The binder covered a surface built from helices, strands and a loop on a PadR family transcriptional regulator from Actinomycetota. The helices presented a mixture of small, aromatic and polar residues, the strands carried aromatic and basic side chains, and the loop supplied prolines.

Target sequence: MSKEQDAARLRRGVVELAVLALLHERPRYGQQLVEDLSQRPALALSAGTVYPLVSRLLKNGLIASTWQESPVGPPRKYYRLTSEGSRALAEMTRAWNALRTDVDALVKETP

Starting sequence of the 75-residue minibinder: SEALRAVRREAKRVARRLLRERGVSSQREKIRVLEENEDEIRDEVRAFLRRRGFALTDDLEGQFYDILNQVPFLL

Folding the sequences together gives this model.
Amino acid sequence: MSKEQDAARLRRGVVELAVLALLHERPRYGQQLVEDLSQRPALALSAGTVYPLVSRLLKNGLIASTWQESPVGPPRKYYRLTSEGSRALAEMTRAWNALRTDVDALVKETP
Amino acid sequence: SEALRAVRREAKRVARRLLRERGVSSQREKIRVLEENEDEIRDEVRAFLRRRGFALTDDLEGQFYDILNQVPFLL
């Protein structure tokens, strides 16, 4: 099994958290999300993963979109957290930290 | 690249045709209709690319969403 396939399996569990965390920092349009995530080697998420996730987060009410003017073309669709999205991020962050602590303890015993 | 231009052109074409078929003219309605039919439009673009020997790669997927979000303001 390739290193990329192993990383992809692990990433599937944290992709939503990563997107919500970036949108917590500031609103972003879709290509910005993809660019910011792709520059992090362990995440390296693609448009093919990010855009369907964004669509699902919109439908679930965790994020919302707004249109902002662009000096070089038509308005861009920016995504931002809703109140529900902010609460979900906080809950997921706590769950992630707890999971990370437990998994770290287990894997340091691995030969 | 040729595939990138094909996705951009086809996404606009399919979106414009759908908007004409639905008779929508306001930007608010265009945005709503395209968002509601996102999957159908993507499937049609994917089929077009397959017929021309292209696969819908991750980069092409991003171009599709970028164009689809811009269409209400480009028409």

All structures were modelled, and the changes in binding are estimates that no experiment has tested. Each round mutated the incumbent, the best design up to that point, and was compared with it. The starting design, the first incumbent, had no reliably predicted position on the target.

## Round 1: Asn69 and Phe73

Asn69→Lys and Phe73→Val, both in the binder's third helix, together decreased predicted affinity. One added a positive charge, and the other replaced an aromatic ring with a small branched group. Neither design docked convincingly, so contacts could not explain the loss. The starting design remained the incumbent.

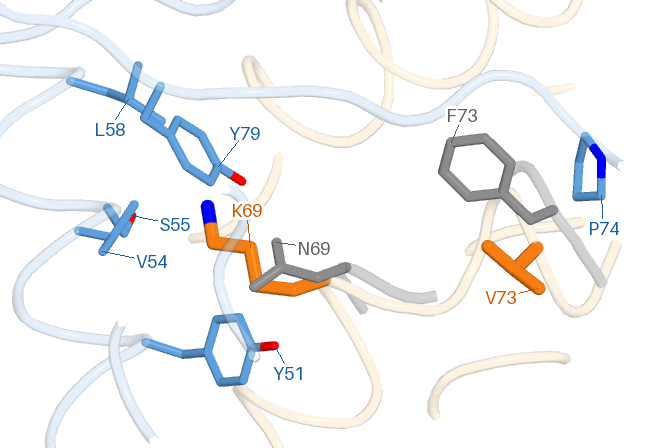
Asn69→Lys and Phe73→Val near target Tyr51, Pro74 and Tyr79, with the old binder laid onto the new pose, old side chains gray, new ones orange and target residues blue. The close-ups each come from a single predicted structure, whose polar contacts are dashed; the text follows the consensus of the predictions, so the two can differ.

## Round 2: Tyr65

With Tyr65→Ala in the third helix, predicted affinity decreased, and the mutation was dropped. Alanine removed a large ring that could have buried surface against the target. That was only a possible cause, because the placement was uncertain before and after.

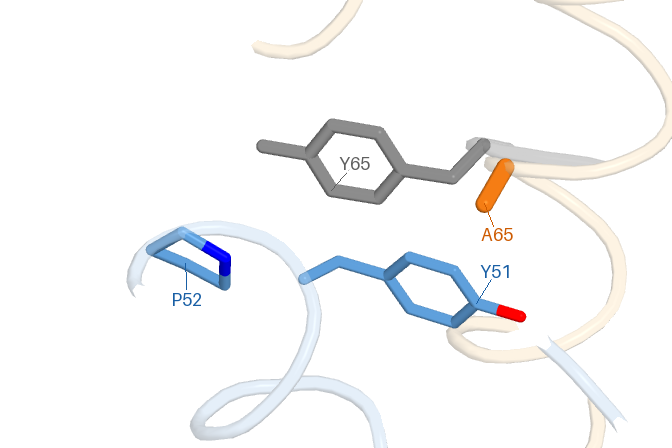
Tyr65→Ala beside target Tyr51 and Pro52.

## Round 3: Gly62

Gly62→Arg left predicted affinity about the same and was not kept. Arginine generally suits a helix better than glycine does, but adding it to the third helix produced no dependable binding arrangement.

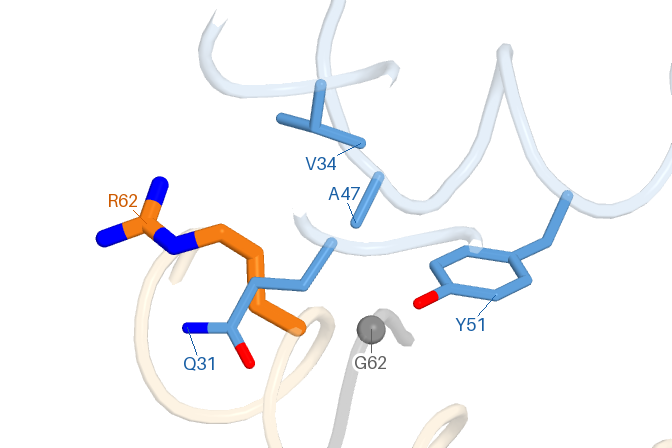
Gly62→Arg with target Gln31, Val34, Ala47 and Tyr51.

## Round 4: Leu74

Predicted affinity hardly moved with the binder's Leu74→Tyr. This exchange of an aliphatic side chain for an aromatic one, near the end of the third helix, left the docking unresolved. Leucine stayed.

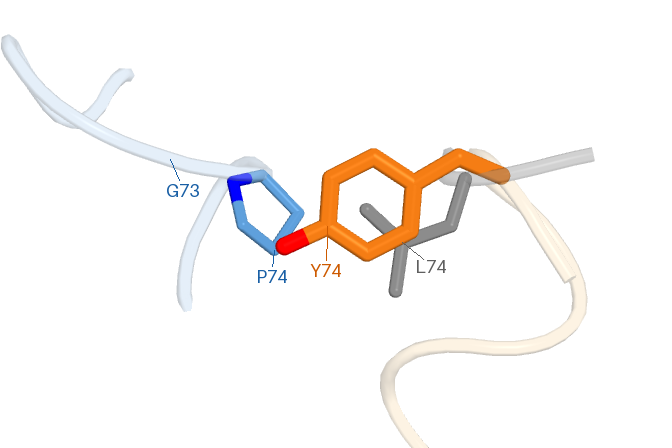
Leu74→Tyr near target Gly73 and Pro74.

## Round 5: Tyr65 and Phe73

The pair Tyr65→Arg and Phe73→Ile decreased predicted affinity and was discarded. The third helix lost both rings at once, and there were again no trustworthy contacts to compare. So far, every variant that removed either ring had fared worse, although only Tyr65 had been changed alone.

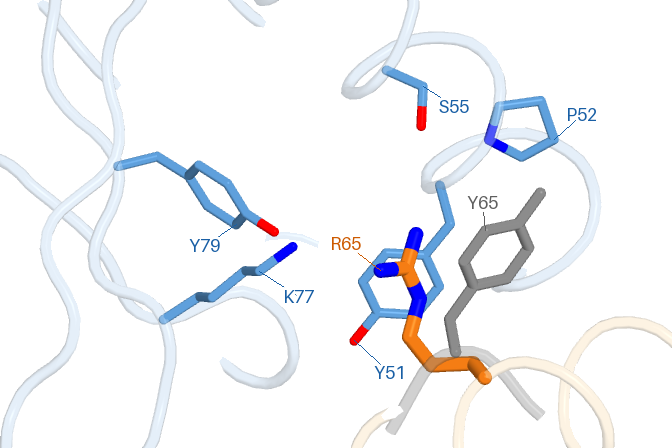
Tyr65→Arg with target Tyr51, Pro52, Ser55, Lys77 and Tyr79.

## Round 6: Gln70

Gln70→Glu made no appreciable difference to predicted affinity. It turned a neutral amide in the third helix into a negative group of similar size, without settling where the binder sat. Glutamine was retained.

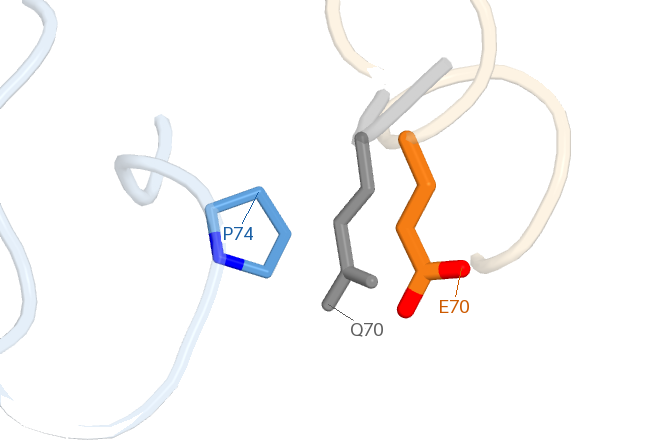
Gln70→Glu next to target Pro74.

## Round 7: Glu38

Glu38→Asp, in the binder's second helix, increased predicted affinity, and the variant became the incumbent. Where the glutamate design had lacked a credible placement, this one docked with Asp38 hydrogen-bonded to target Ser55 and in a salt bridge with target Lys59.

Those residues lay one turn apart on a target helix, close enough to share a carboxylate. Since the mutation preserved the charge, the likely advantage was geometric: a side chain shorter by one methylene may have matched the spacing better.

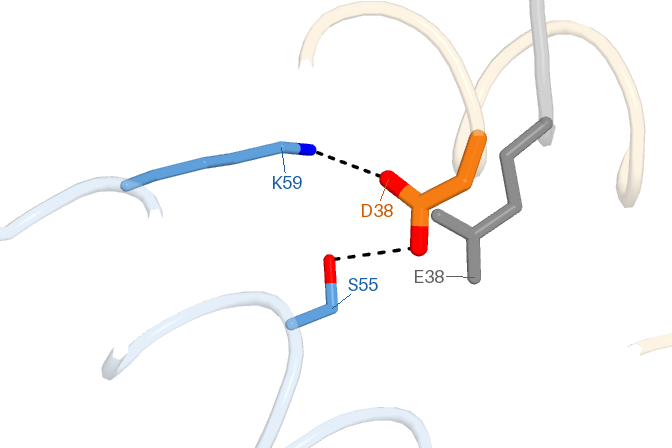
Glu38→Asp with target Ser55 and Lys59.

## Round 8: Asp39

Next door, Asp39→Glu caused a large decrease in predicted affinity. Asp39 had also formed a salt bridge with target Lys59, but with glutamate the binder no longer had a well-defined position. The extra length may have misplaced the charge, a reminder that a conservative substitution can be costly at an interface. Asp39 was kept.

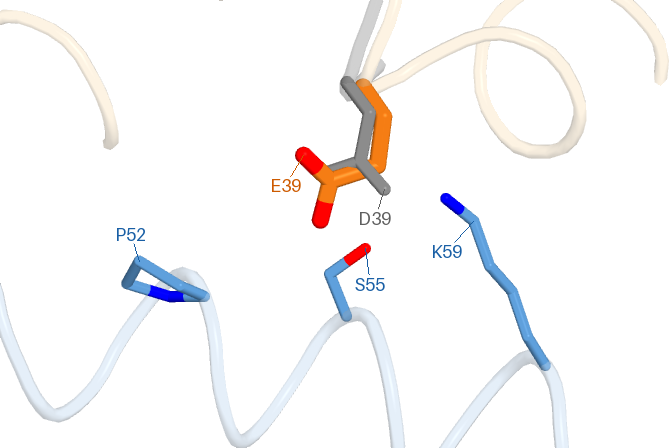
Asp39→Glu near target Pro52, Ser55 and Lys59, with the variant laid onto the earlier design's pose.

## Round 9: Glu35 and Asp38

Predicted affinity decreased sharply when Glu35→Met and Asp38→Ser were combined in the second helix. Binder Glu35 had hydrogen-bonded to target Ser65 and had both rested against and formed a salt bridge with target Lys77. Asp38 had engaged target Ser55 and Lys59.

Neither replacement could form a salt bridge, and the docking became uncertain. Loss of charge pairing was a plausible cause, though the two mutations' shares could not be separated. The incumbent stood.

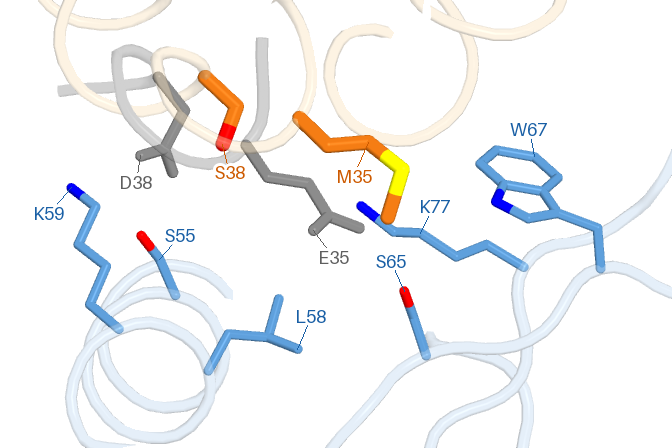
Glu35→Met and Asp38→Ser near target Ser55, Lys59, Ser65 and Lys77, with the variant laid onto the earlier design's pose.

## Round 10: Arg42

Arg42→Lys, further along the second helix, decreased predicted affinity and was rejected. Neither side chain touched the target consistently. Elsewhere, binder Asn69 gained a hydrogen bond to target Tyr79, while binder Glu35 stopped packing against target Lys77 and binder Asp58 lost a hydrogen bond to target Ser46. The effect seemed indirect, and these shifts did not establish its cause.

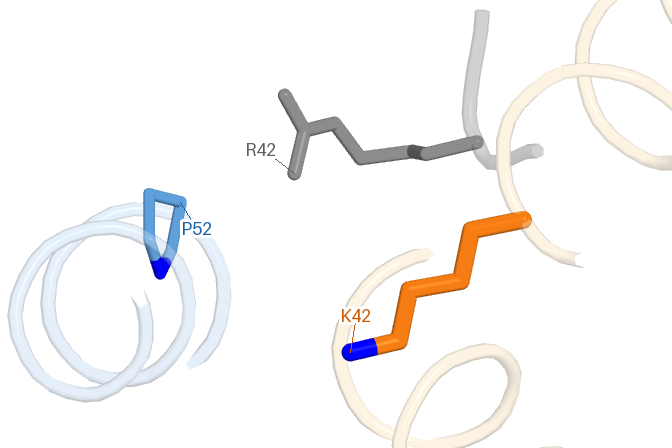
Arg42→Lys with target Pro52.

## Round 11: Asp66

Asp66→Glu in the third helix brought an increase in predicted affinity and was carried forward. Aspartate had only grazed target Tyr51, whereas glutamate hydrogen-bonded to it. The added methylene probably brought the carboxylate within reach. Length had evidently to be judged site by site, since the shorter acid had been preferred at binder positions 38 and 39.

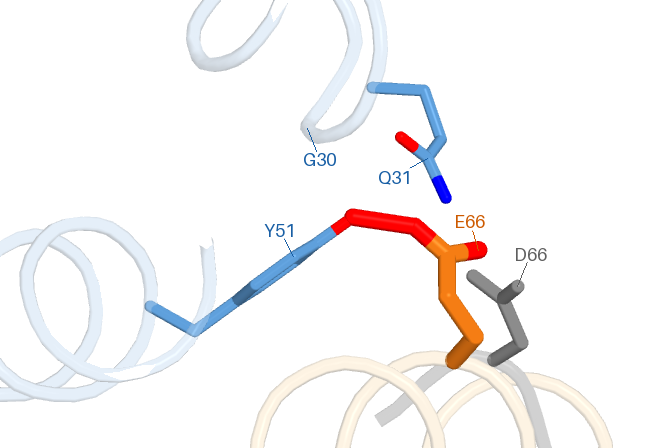
Asp66→Glu with target Gly30, Gln31 and Tyr51.

## Round 12: Glu2

Predicted affinity was essentially unchanged by Glu2→Arg, which was not adopted. This first-helix position made no lasting contact with either charge. Binder Asn69 came to lie against target Lys77 and binder Glu61 lost its packing on target Gly48, with no evident net effect.

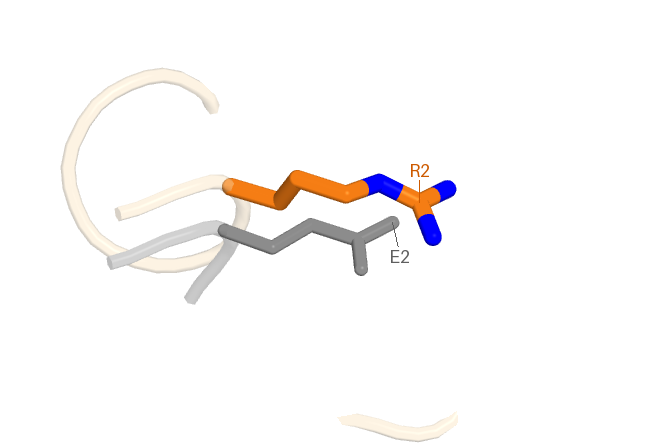
Glu2→Arg, with no target residue close enough to be drawn.

## Round 13: Glu66

Glu66→Phe decreased predicted affinity. The hydrogen bond to target Tyr51 disappeared, and the ring merely brushed target Gln31. Taken with the aspartate result, this suggested that the position needed both reach and a polar tip, and that bulk alone was insufficient. Glu66 remained.

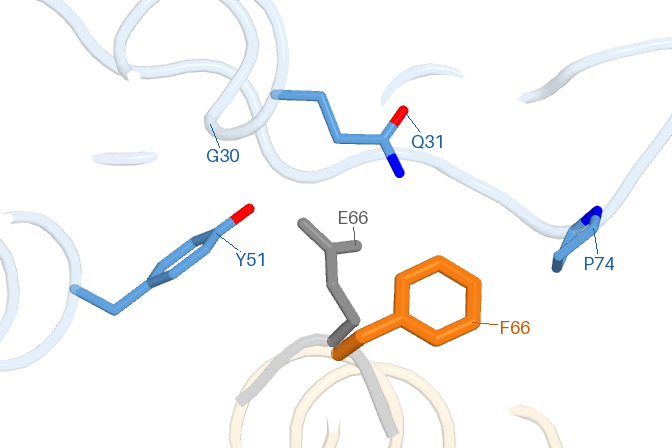
Glu66→Phe with target Gln31, Tyr51 and Pro74.

## Round 14: Phe54 and Asn69

Together, Phe54→Leu and Asn69→Glu increased predicted affinity, and both entered the incumbent. Position 54, in a binder loop, had no persistent target contact before or after. In the third helix, Asn69 had leaned on target Trp67, whereas Glu69 lay against target Tyr51 and Lys77 and hydrogen-bonded to Tyr79.

Binder Tyr65 also gained packing against target Ala47 and Gly48, and Glu66 gained a hydrogen bond to target Gln31. In exchange, binder Glu35 lost its packing against Lys77, and binder Asp58 and Glu61 lost theirs against Gly48.

An acid suited the neighborhood of a lysine and a tyrosine hydroxyl, which also fitted the decrease with Lys69 in round 1. Neither round changed position 69 alone, however, so the gain belonged to the pair.

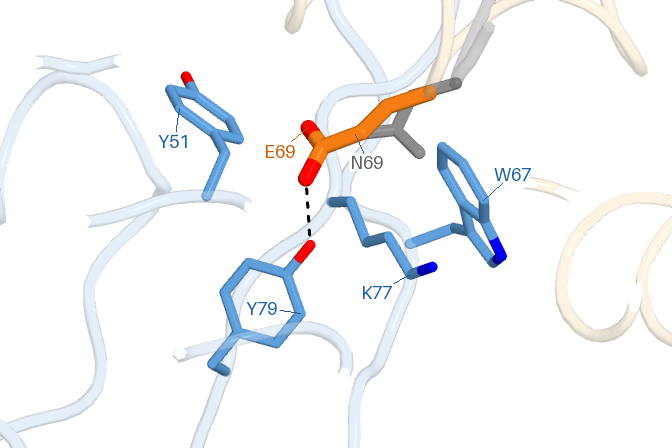
Asn69→Glu with target Tyr51, Trp67, Lys77 and Tyr79.

## Round 15: Val7 and Arg46

Val7→Ala in the first helix and Arg46→Leu in the second left predicted affinity roughly level, and neither was kept. Neither position engaged the target steadily in either design. Binder Glu61 gained a hydrogen bond to the backbone of target Gly48, while binder Tyr65 lost its packing against target Pro52, changes that may have offset each other.

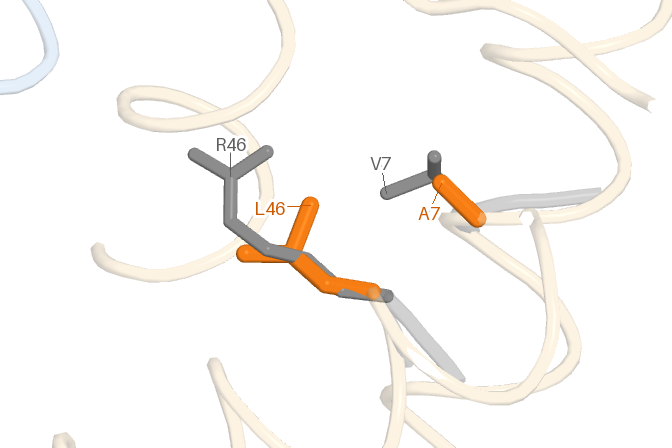
Val7→Ala and Arg46→Leu, with no target residue close enough to be drawn.

## Round 16: Phe73

A decrease in predicted affinity followed Phe73→Tyr in the third helix. Phenylalanine had nestled against target Trp67 and Pro75, but tyrosine kept only the Trp67 contact. Binder Gln70 also gained packing against Trp67 while losing its hydrogen bond to the Pro75 backbone.

The added hydroxyl may have disturbed a close nonpolar fit. Valine and isoleucine had also appeared in poorer variants, although each came with another mutation. Phe73 was retained.

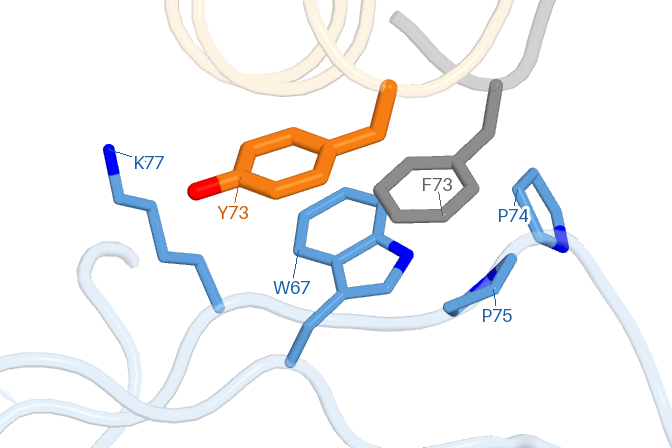
Phe73→Tyr with target Trp67, Pro74, Pro75 and Lys77.

## The resulting design and its interface

The best design came from round 14 and carried Glu38→Asp, Phe54→Leu, Asp66→Glu and Asn69→Glu. Its predicted affinity was far higher than the starting design's, and its interface was modelled with confidence.

Final sequence: SEALRAVRREAKRVARRLLRERGVSSQREKIRVLEENDDEIRDEVRAFLRRRGLALTDDLEGQFYEILEQVPFLL

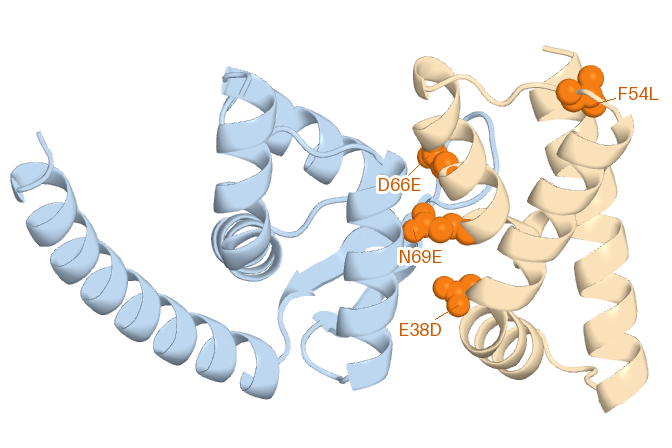
The whole final complex, with the target pale blue, the binder pale orange and the side chains that differ from the start as orange spheres.

The predictions favored acids on the binder's second helix, facing the target's lysines. Glu35 paired with target Lys77, and Asp38 with target Ser55 and Lys59. Position 39 also preferred aspartate, although its salt bridge was not among the final design's main contacts.

On the third helix, they favored longer acids alongside aromatic rings. Glu66 ended up hydrogen-bonded to target Gln31 and in a salt bridge with Arg76, while Glu69 met target Tyr51, Lys77 and Tyr79. Binder Tyr65 covered target Ala47, Gly48, Tyr51 and Pro52, and Phe73 fitted against target Trp67 and Pro75. Binder Gln70 and Leu74 both rested on target Pro74, with Gln70 also hydrogen-bonding to the Pro75 backbone.

The predictions argued against lengthening the acids at binder positions 38 and 39, neutralizing 35 and 38 together, shortening Glu66 or making it hydrophobic, removing the ring at 65, adding a hydroxyl at 73, and swapping Arg42 for lysine. Overall, they favored carboxylates of the right length for each polar partner, with rings covering the target's nonpolar patches.